# A nanobody against a Strongyloidea PID domain-containing protein, swap by swap

Our target was the PID domain-containing protein from Strongyloidea: MDFTFSTCYLGDTKVRFFERFDSHNNVTHESYRSNEENVVDQIENAQIDGILPVEANELQKVNVRVSKHGVWISRNVDSTTVDRIPLVNIVFSLAYDDGFNKYNVAMVVKARQYEPEYKCHVFQCNSLREADEFLRKIDHLFDSVVDTIERREAEECEWVDV

The starting nanobody, numbered sequentially along its chain, was: QWQLVESGGGLVQAGGSLRLSCTASGFTVSRAIMGWYRQTAGNEREWVAWIFNVLFTEYADSVKGRFTISRDNAKNTVYLQMNSLKPEDTAVYYCAAESRGHIISSGENYWGQGTPVTVSS

The two are predicted to dock like this:
Amino acid sequence: MDFTFSTCYLGDTKVRFFERFDSHNNVTHESYRSNEENVVDQIENAQIDGILPVEANELQKVNVRVSKHGVWISRNVDSTTVDRIPLVNIVFSLAYDDGFNKYNVAMVVKARQYEPEYKCHVFQCNSLREADEFLRKIDHLFDSVVDTIERREAEECEWVDV
Amino acid sequence: QWQLVESGGGLVQAGGSLRLSCTASGFTVSRAIMGWYRQTAGNEREWVAWIFNVLFTEYADSVKGRFTISRDNAKNTVYLQMNSLKPEDTAVYYCAAESRGHIISSGENYWGQGTPVTVSS
């Protein structure tokens, strides 16, 4: 069943996953940060650089529809499409405290024009609970699809259920 | 509290295979970025593979084509299937949770205790 909700939208930015090792695949001191922490760092750098705002304005409200077809982001004021993201292109999502009494949700997606990097949509929620609900709705839609694919891979590899 | 428990390590001949398991408690692996690392004596830990909260995986160049990371959400478990093993793969293998799938807080990485793998010539 579809789930639709409204939230504030800061925009999108380009993100990459940092190699956490030198040219010999060794973990360096700076690579102790998680992939999620590195994405947050890039979002915050984009805000410092003026690429993304820190606070959404009234015109940046969006409706987010989450369904078996993926995620559809449209502007609240006129219903224009911001993005349509197939479920298979969503890499991961996270929430973080922005340090200014807001909780942001970052949704990292694969998009052709961003390769080899990723597109990151950033939403601004008014509470931890709102951000958590956003993430939970996305997660529920993926569970059966991911389980089905992993089960098929396990059946091809005789090892998974032993 | 958050825990990761690795198993499946052991002694194997070169060219052989092993499957490592990592079972999580306190969070859901399907909503986390999970990874495998390995460490040889006297060296820093080396990244091996990541699995993101969808089907996206990434591998170190040294293991591409030989290792496969996967998960079983019903068992809350992540696997590392290691094929065509080489003596150079000898290490202690660690499971890592790069996130817990929701709200980032400081100290995001959790490590298991490690499972030793020895690949003999």
């Amino acid at each position: 069943m579809d789930f639709t909700f409204s939230t504030c939208y800061l925009g999108d930015t380009k993100v990459r996953f940092f190699e956490r090792f030198d040219s010999h695949n060794n973990v360096t001191h700076e690579s102790y940060r998680s992939n999620e922490e590195n994405v947050v760092d890039q979002i915050e750098n984009a805000q410092i650089d003026g690429i993304l705002p820190v606070e959404a304005n009234e015109l940046q409200k969006v409706n987010v529809r989450v369904s078996k077809h993926g995620v559809w982001i449209s502007r609240n004021v006129d219903s224009t499409t911001v993005d349509r993201i197939p479920l298979v292109n969503i890499v991961f999502s996270l929430a973080y405290d922005d340090g200014f009494n807001k909780y942001n949700v970052a949704m990292v997606v694969k998009a052709r024009q961003y390769e080899p990097e990723y597109k990151c949509h950033v939403f601004q929620c008014n509470s931890l609970r709102e951000a958590d609900e956003f993430l939970r709705k996305i997660d529920h839609l993926f569970d059966s699809v991911v389980d089905t694919i992993e089960r098929r891979e396990a059946e091809e590899c005789e090892w998974v259920d032993v | 509290q958050w825990q990761l428990v690795e198993s499946g390590g052991g002694l194997v001949q070169a060219g052989g295979s092993l499957r490592l398991s990592c079972t999580a408690s306190g969070f859901t692996v399907s909503r986390a970025i999970m990874g495998w690392y390995r460490q040889t004596a006297g060296n820093e830990r080396e990244w091996v593979a990541w699995i993101f909260n969808v089907l996206f995986t990434e591998y170190a160049d040294s293991v591409k084509g030989r290792f496969t990371i996967s998960r079983d959400n019903a068992k809350n478990t992540v696997y590392l299937q290691m094929n065509s093993l080489k003596p150079e793969d000898t290490a202690v293998y660690y499971c890592a949770a790069e996130s817990r799938g929701h709200i980032i807080s400081s100290g995001e990485n959790y490590w298991g205790q490690g499972t030793p793998v020895t690949v003999s010539s």

Nothing was measured in a lab: every structure was computed, and every effect was judged from a prediction.

## The CDR2 aromatics and the base of CDR3

Let's begin with W50D+F56A, whose predicted binding was worse than that of the starting design, our baseline. In CDR2, Trp50 had rested against the target's Arg20 and Asn35, and Phe56 against its Asn89, Val91 and Lys110. The variant could not be placed reliably. Removing two large rings probably cost packing, though we couldn't apportion the loss between them.

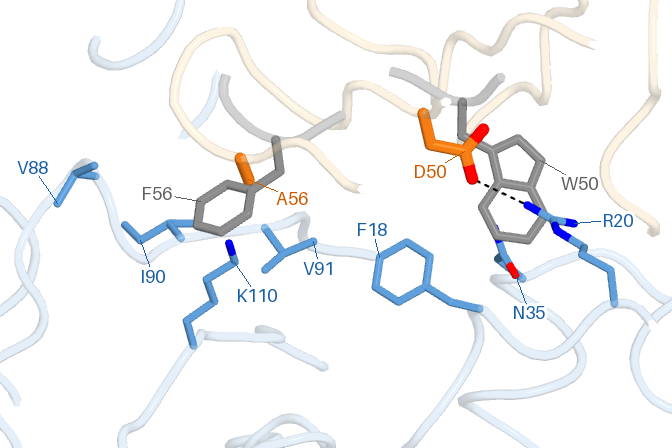
W50D+F56A is shown with old side chains in gray, new ones in orange, and target residues including Arg20, Asn35 and Val91 in blue. Dashes in these pictures mark polar contacts in a single prediction; only those that persist from model to model count as bonds in the text.

The next variant, E98T, was classed as reducing predicted affinity. Glu98 in CDR3 had lain against target Ser34, and with threonine no dependable pose emerged. Perhaps the shorter, uncharged side chain couldn't engage that polar stretch of the target.

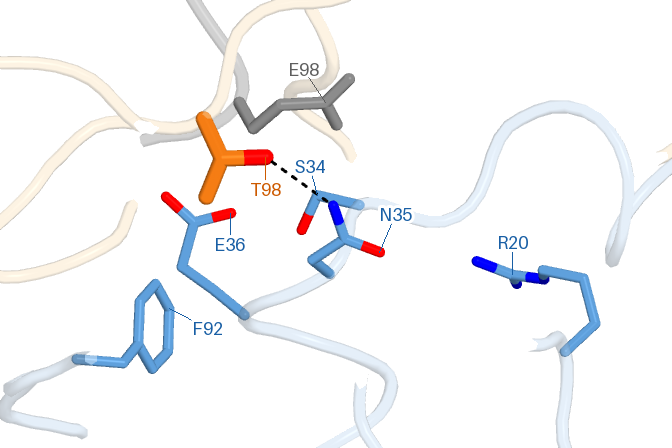
E98T appears with target Arg20, Ser34, Asn35 and Glu36.

If R31S+E108P were tested, the prediction was that it would come out level with the baseline. In CDR1, Ser31 gave up arginine's salt bridge to target Asp139. In CDR3, Pro108 removed a negative charge near target Glu37 and settled against target Tyr32, Arg33 and Ser34. Elsewhere, binder Ile104 lost its backbone hydrogen bond to target Ala95. Gains and losses may have cancelled, and neither swap was kept.

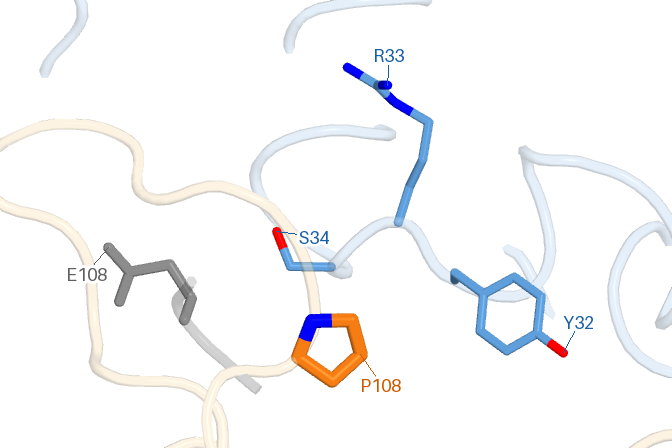
E108P is drawn beside target Tyr32, Arg33 and Ser34, with the old binder laid onto the new pose.

For F56R, predicted binding deteriorated relative to the baseline. The arginine variant had no trustworthy pose, so we could only reason from the old one. A flat ring beside target Val91 and Lys110 had become a flexible, positively charged chain, which plausibly fitted the valine poorly and repelled the lysine.

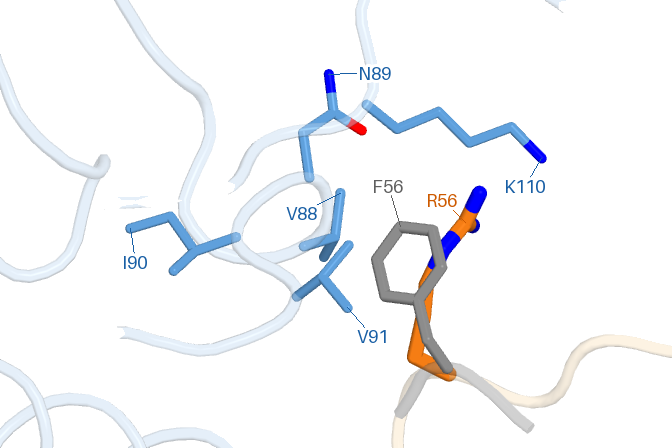
F56R is shown with target Asn89, Val91 and Lys110.

So here was the deal with E98L+I103L: it was predicted to bind worse. Binder Glu98 had touched target Ser34, while binder Ile103 had nestled against target Ala95 and Leu128. One swap removed a charge and the other moved a hydrophobic branch. With the two combined and the complex uncertain, the cause stayed open.

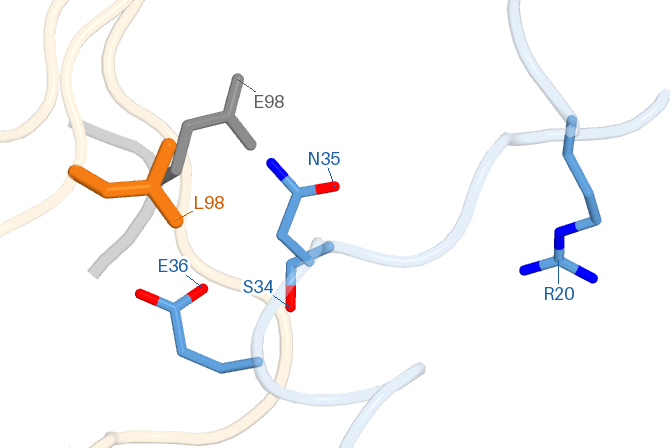
E98L appears with target Arg20, Ser34, Asn35 and Glu36.

## The CDR2 turn and the middle of CDR3

That brought us to L55F+H102L, where predicted binding improved greatly. In CDR2, Leu55 had made no lasting contact, whereas Phe55 reached the target's Val88, Phe142, Val145 and Ile149. Those helical residues formed a hydrophobic patch, a natural home for a large ring. In CDR3, Leu102 lost histidine's hydrogen bond to target Asp132 and only grazed the surface.

Meanwhile, binder Asn53 gained hydrogen bonds to the target backbone at Ile90 and Val91. Filling the patch looked the likelier explanation, but the swaps came together, and both entered the new baseline.

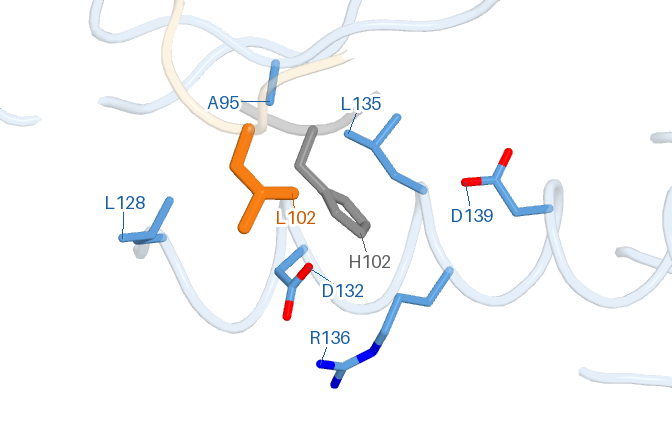
H102L is shown with target Ala95, Leu128 and Asp132.

Predicted binding after F55T was far worse than that of this new baseline. The ring that had spanned the hydrophobic patch was gone, and the binder no longer took up a convincing position. This time position 55 changed alone, which supported the idea that it needed nonpolar bulk. Threonine was presumably too small and polar, and even leucine had not held a contact there.

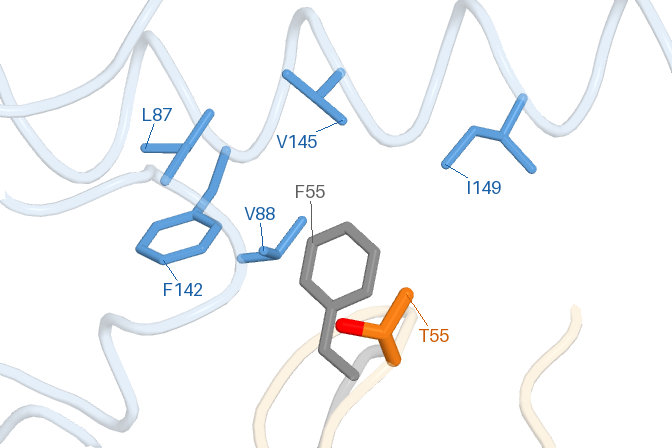
F55T is drawn with target Val88, Phe142, Val145 and Ile149.

N53I fell into the affinity-reducing class, according to the prediction. Like asparagine, Ile53 leaned on target Phe142, but its side chain couldn't hydrogen-bond to the backbone of target Ile90 and Val91. The pose shifted, and target Phe142 lost touch with binder Phe55 while picking up binder Val54. The amide had probably helped align the loop, so even beside a greasy patch, a polar side chain seemed to have a job.

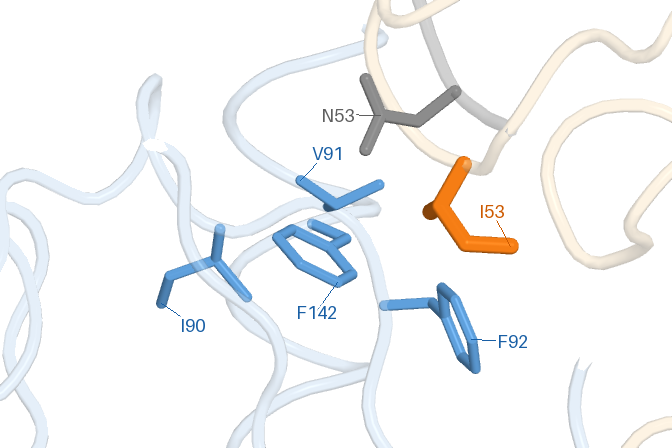
N53I appears with target Ile90, Val91 and Phe142.

Put to a test, R100K would be expected to finish about even with the baseline. Arg100 in CDR3 had formed a salt bridge with target Asp139. Lys100 instead made a hydrogen bond through its backbone to target Glu36, and binder Glu98 gained one to target Tyr32. These may have made up for the bridge, and the baseline kept arginine.

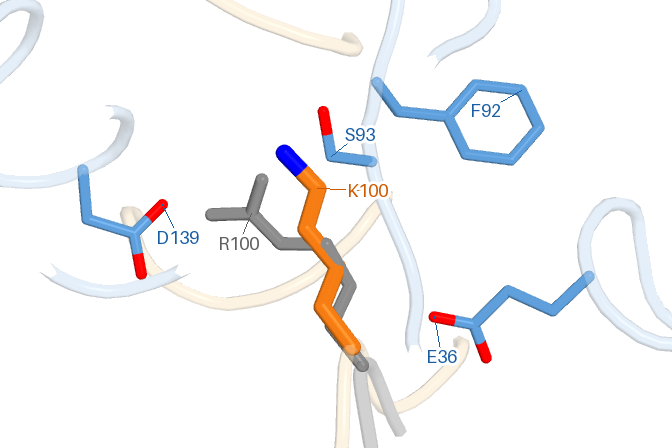
R100K is shown with target Glu36, Ser93 and Asp139.

With F56H, modelled binding improved on the baseline. Phenylalanine had lain along target residues Val88 through Val91 and against Lys110. Histidine retained most of that packing and added a hydrogen bond to the backbone of target Val88. Farther away, binder Glu98 and Asn109 both engaged target Tyr32.

Why would histidine suit a site where arginine hadn't? The baselines differed, but a reasonable inference was that the site favored a compact ring, better still one with a nitrogen for hydrogen bonding. His56 was carried forward.

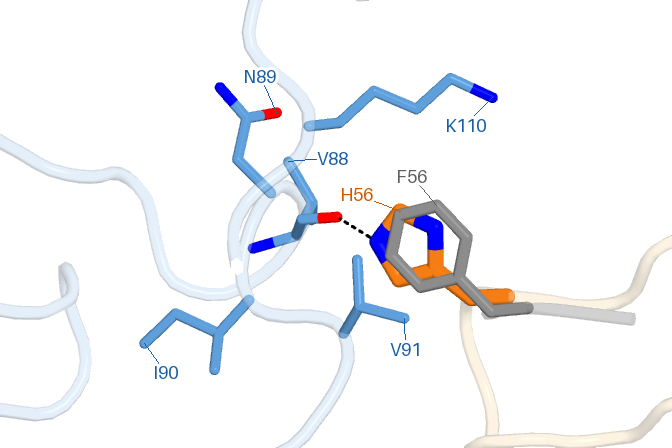
F56H is drawn with target Val88, Asn89, Val91 and Lys110.

## Around the target's Asn35 and Val91

Now, the story with E98T+R100K was that it was predicted to bind far worse. In this baseline, binder Glu98 formed a salt bridge with target Arg20 and hydrogen bonds with target Tyr32 and Asn35, despite the like charge of target Glu36 nearby. Thr98 merely brushed target Ser34 and Glu36. Lys100 lost the contact arginine had made with that glutamate, and binder Arg31 lost its bridge to target Asp139. The earlier single swaps pointed toward E98T as the main cost, although they had been made on other baselines.

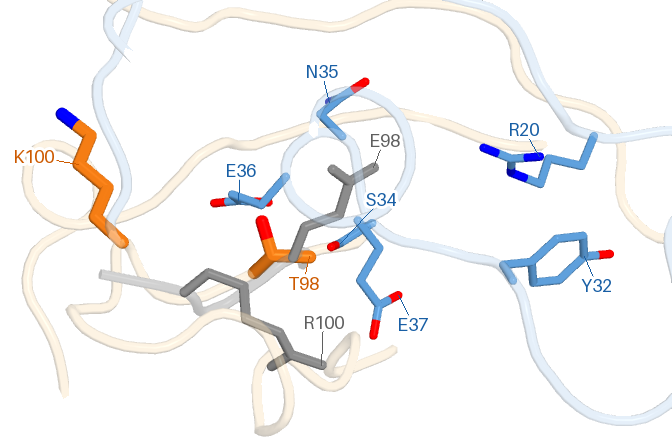
E98T+R100K appears with target Arg20, Tyr32, Asn35 and Glu36.

It was F52Y+N53S that came next, and computed binding worsened sharply. Binder Phe52 had sat among the target's Phe17, Val91 and Phe92, with binder Asn53 holding the adjacent target backbone. The variant gave no reliable complex. Tyrosine's hydroxyl may have been unwelcome in that nonpolar setting, serine may have been too short to reach the backbone, or both.

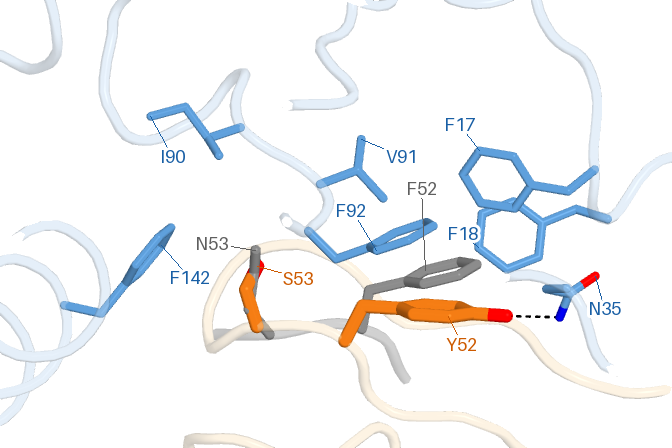
F52Y+N53S is shown with target Phe17, Ile90, Val91 and Phe92.

After E98S+N109W, predicted binding was weaker than the baseline's. Ser98 traded glutamate's whole network for a hydrogen bond to target Glu36. Binder Asn109 had rested on target Tyr32, whereas Trp109 lay against target Ser34 and hydrogen-bonded to the backbone of target Arg33. The new contacts apparently didn't repay the old ones, though neither swap was tried alone.

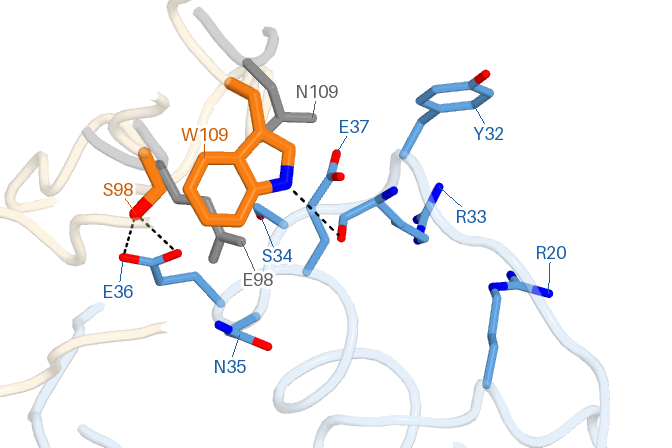
E98S+N109W is drawn with target Tyr32, Arg33, Ser34 and Glu36.

E98L on its own was classed as strongly reducing predicted affinity. Leucine was roughly the size of glutamate but could offer neither the salt bridge to target Arg20 nor the hydrogen bonds to target Tyr32 and Asn35, and its pose was uncertain. Taken with the threonine and serine variants, this suggested that the site wanted both glutamate's reach and its carboxylate. The baseline stayed put.

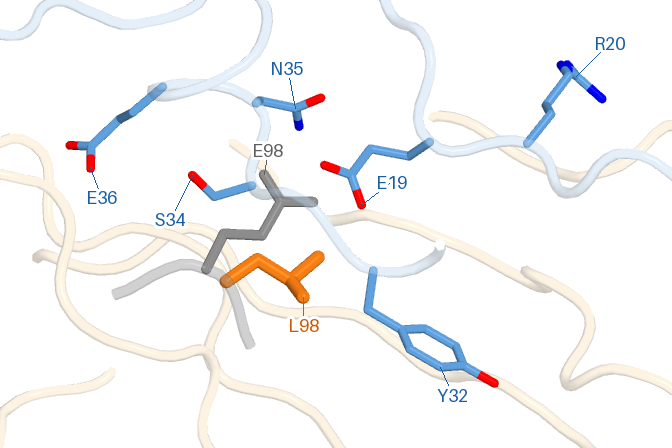
E98L appears with target Arg20, Tyr32, Ser34 and Asn35.

## CDR3 beside the target's Ala95

If G101R were tested, it was predicted to come out ahead of the baseline. Binder Gly101 had only skimmed target Ala95, while Arg101 formed a salt bridge with Asp132 on a target helix. Its neighbors gained too: Arg100 made a backbone hydrogen bond with target Ala95, and Leu102 met target Glu36 and Glu37, although in CDR2, His56 let go of target Asn89. A long, positive side chain plausibly suited this acidic helix face and helped seat the loop. The swap was kept.

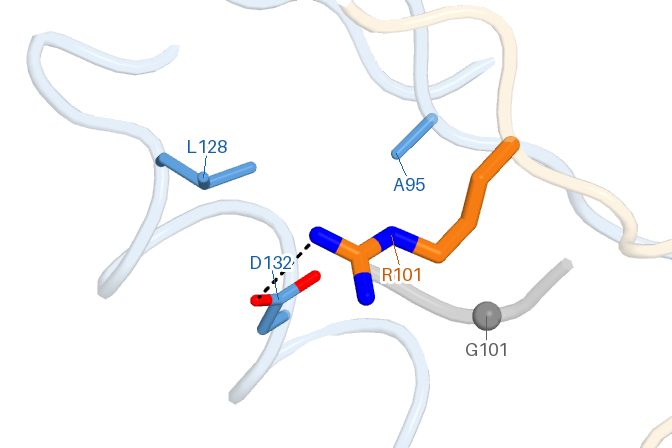
G101R is shown with target Ala95, Leu128 and Asp132, with the old binder laid onto the new pose.

## The interface as a whole

The best design overall carried L55F+F56H+G101R+H102L. Its interface was modelled with confidence, and it was predicted to bind far better than the start. Its sequence was: QWQLVESGGGLVQAGGSLRLSCTASGFTVSRAIMGWYRQTAGNEREWVAWIFNVFHTEYADSVKGRFTISRDNAKNTVYLQMNSLKPEDTAVYYCAAESRRLIISSGENYWGQGTPVTVSS

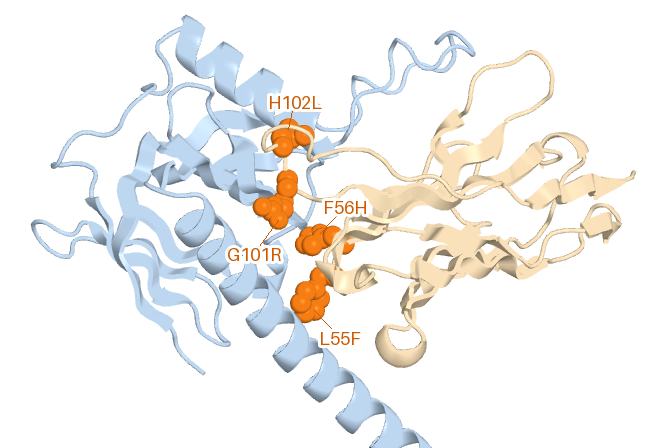
The whole final complex is shown with the target in pale blue, the binder in pale orange, and side chains that differ from the start as orange spheres.

So what did this target want from a binder? In CDR2, the predictions favored a large hydrophobic ring at 55 for the patch around target Val88, Phe142 and Val145. Around it, they favored asparagine at 53 and histidine at 56, both hydrogen-bonding to the target backbone. Binder Trp50 and Phe52 supplied further aromatic packing, though each was only ever changed alongside another residue.

In CDR3, they favored glutamate at 98 for the polar site around target Tyr32 and Asn35, and arginine at 101 facing target Asp132. Binder Arg31 and Arg100 both paired with target Asp139 in the final model, but each had been replaced in a variant that held level. Binder Leu102 ended up making backbone hydrogen bonds with the target strand at Ala95 and Asp97, though its own contribution was never isolated.

And what did the predictions advise against? Avoid a small polar residue at binder position 55, a long positive one at 56, a hydrophobic replacement for the amide at 53, and giving up the carboxylate at 98.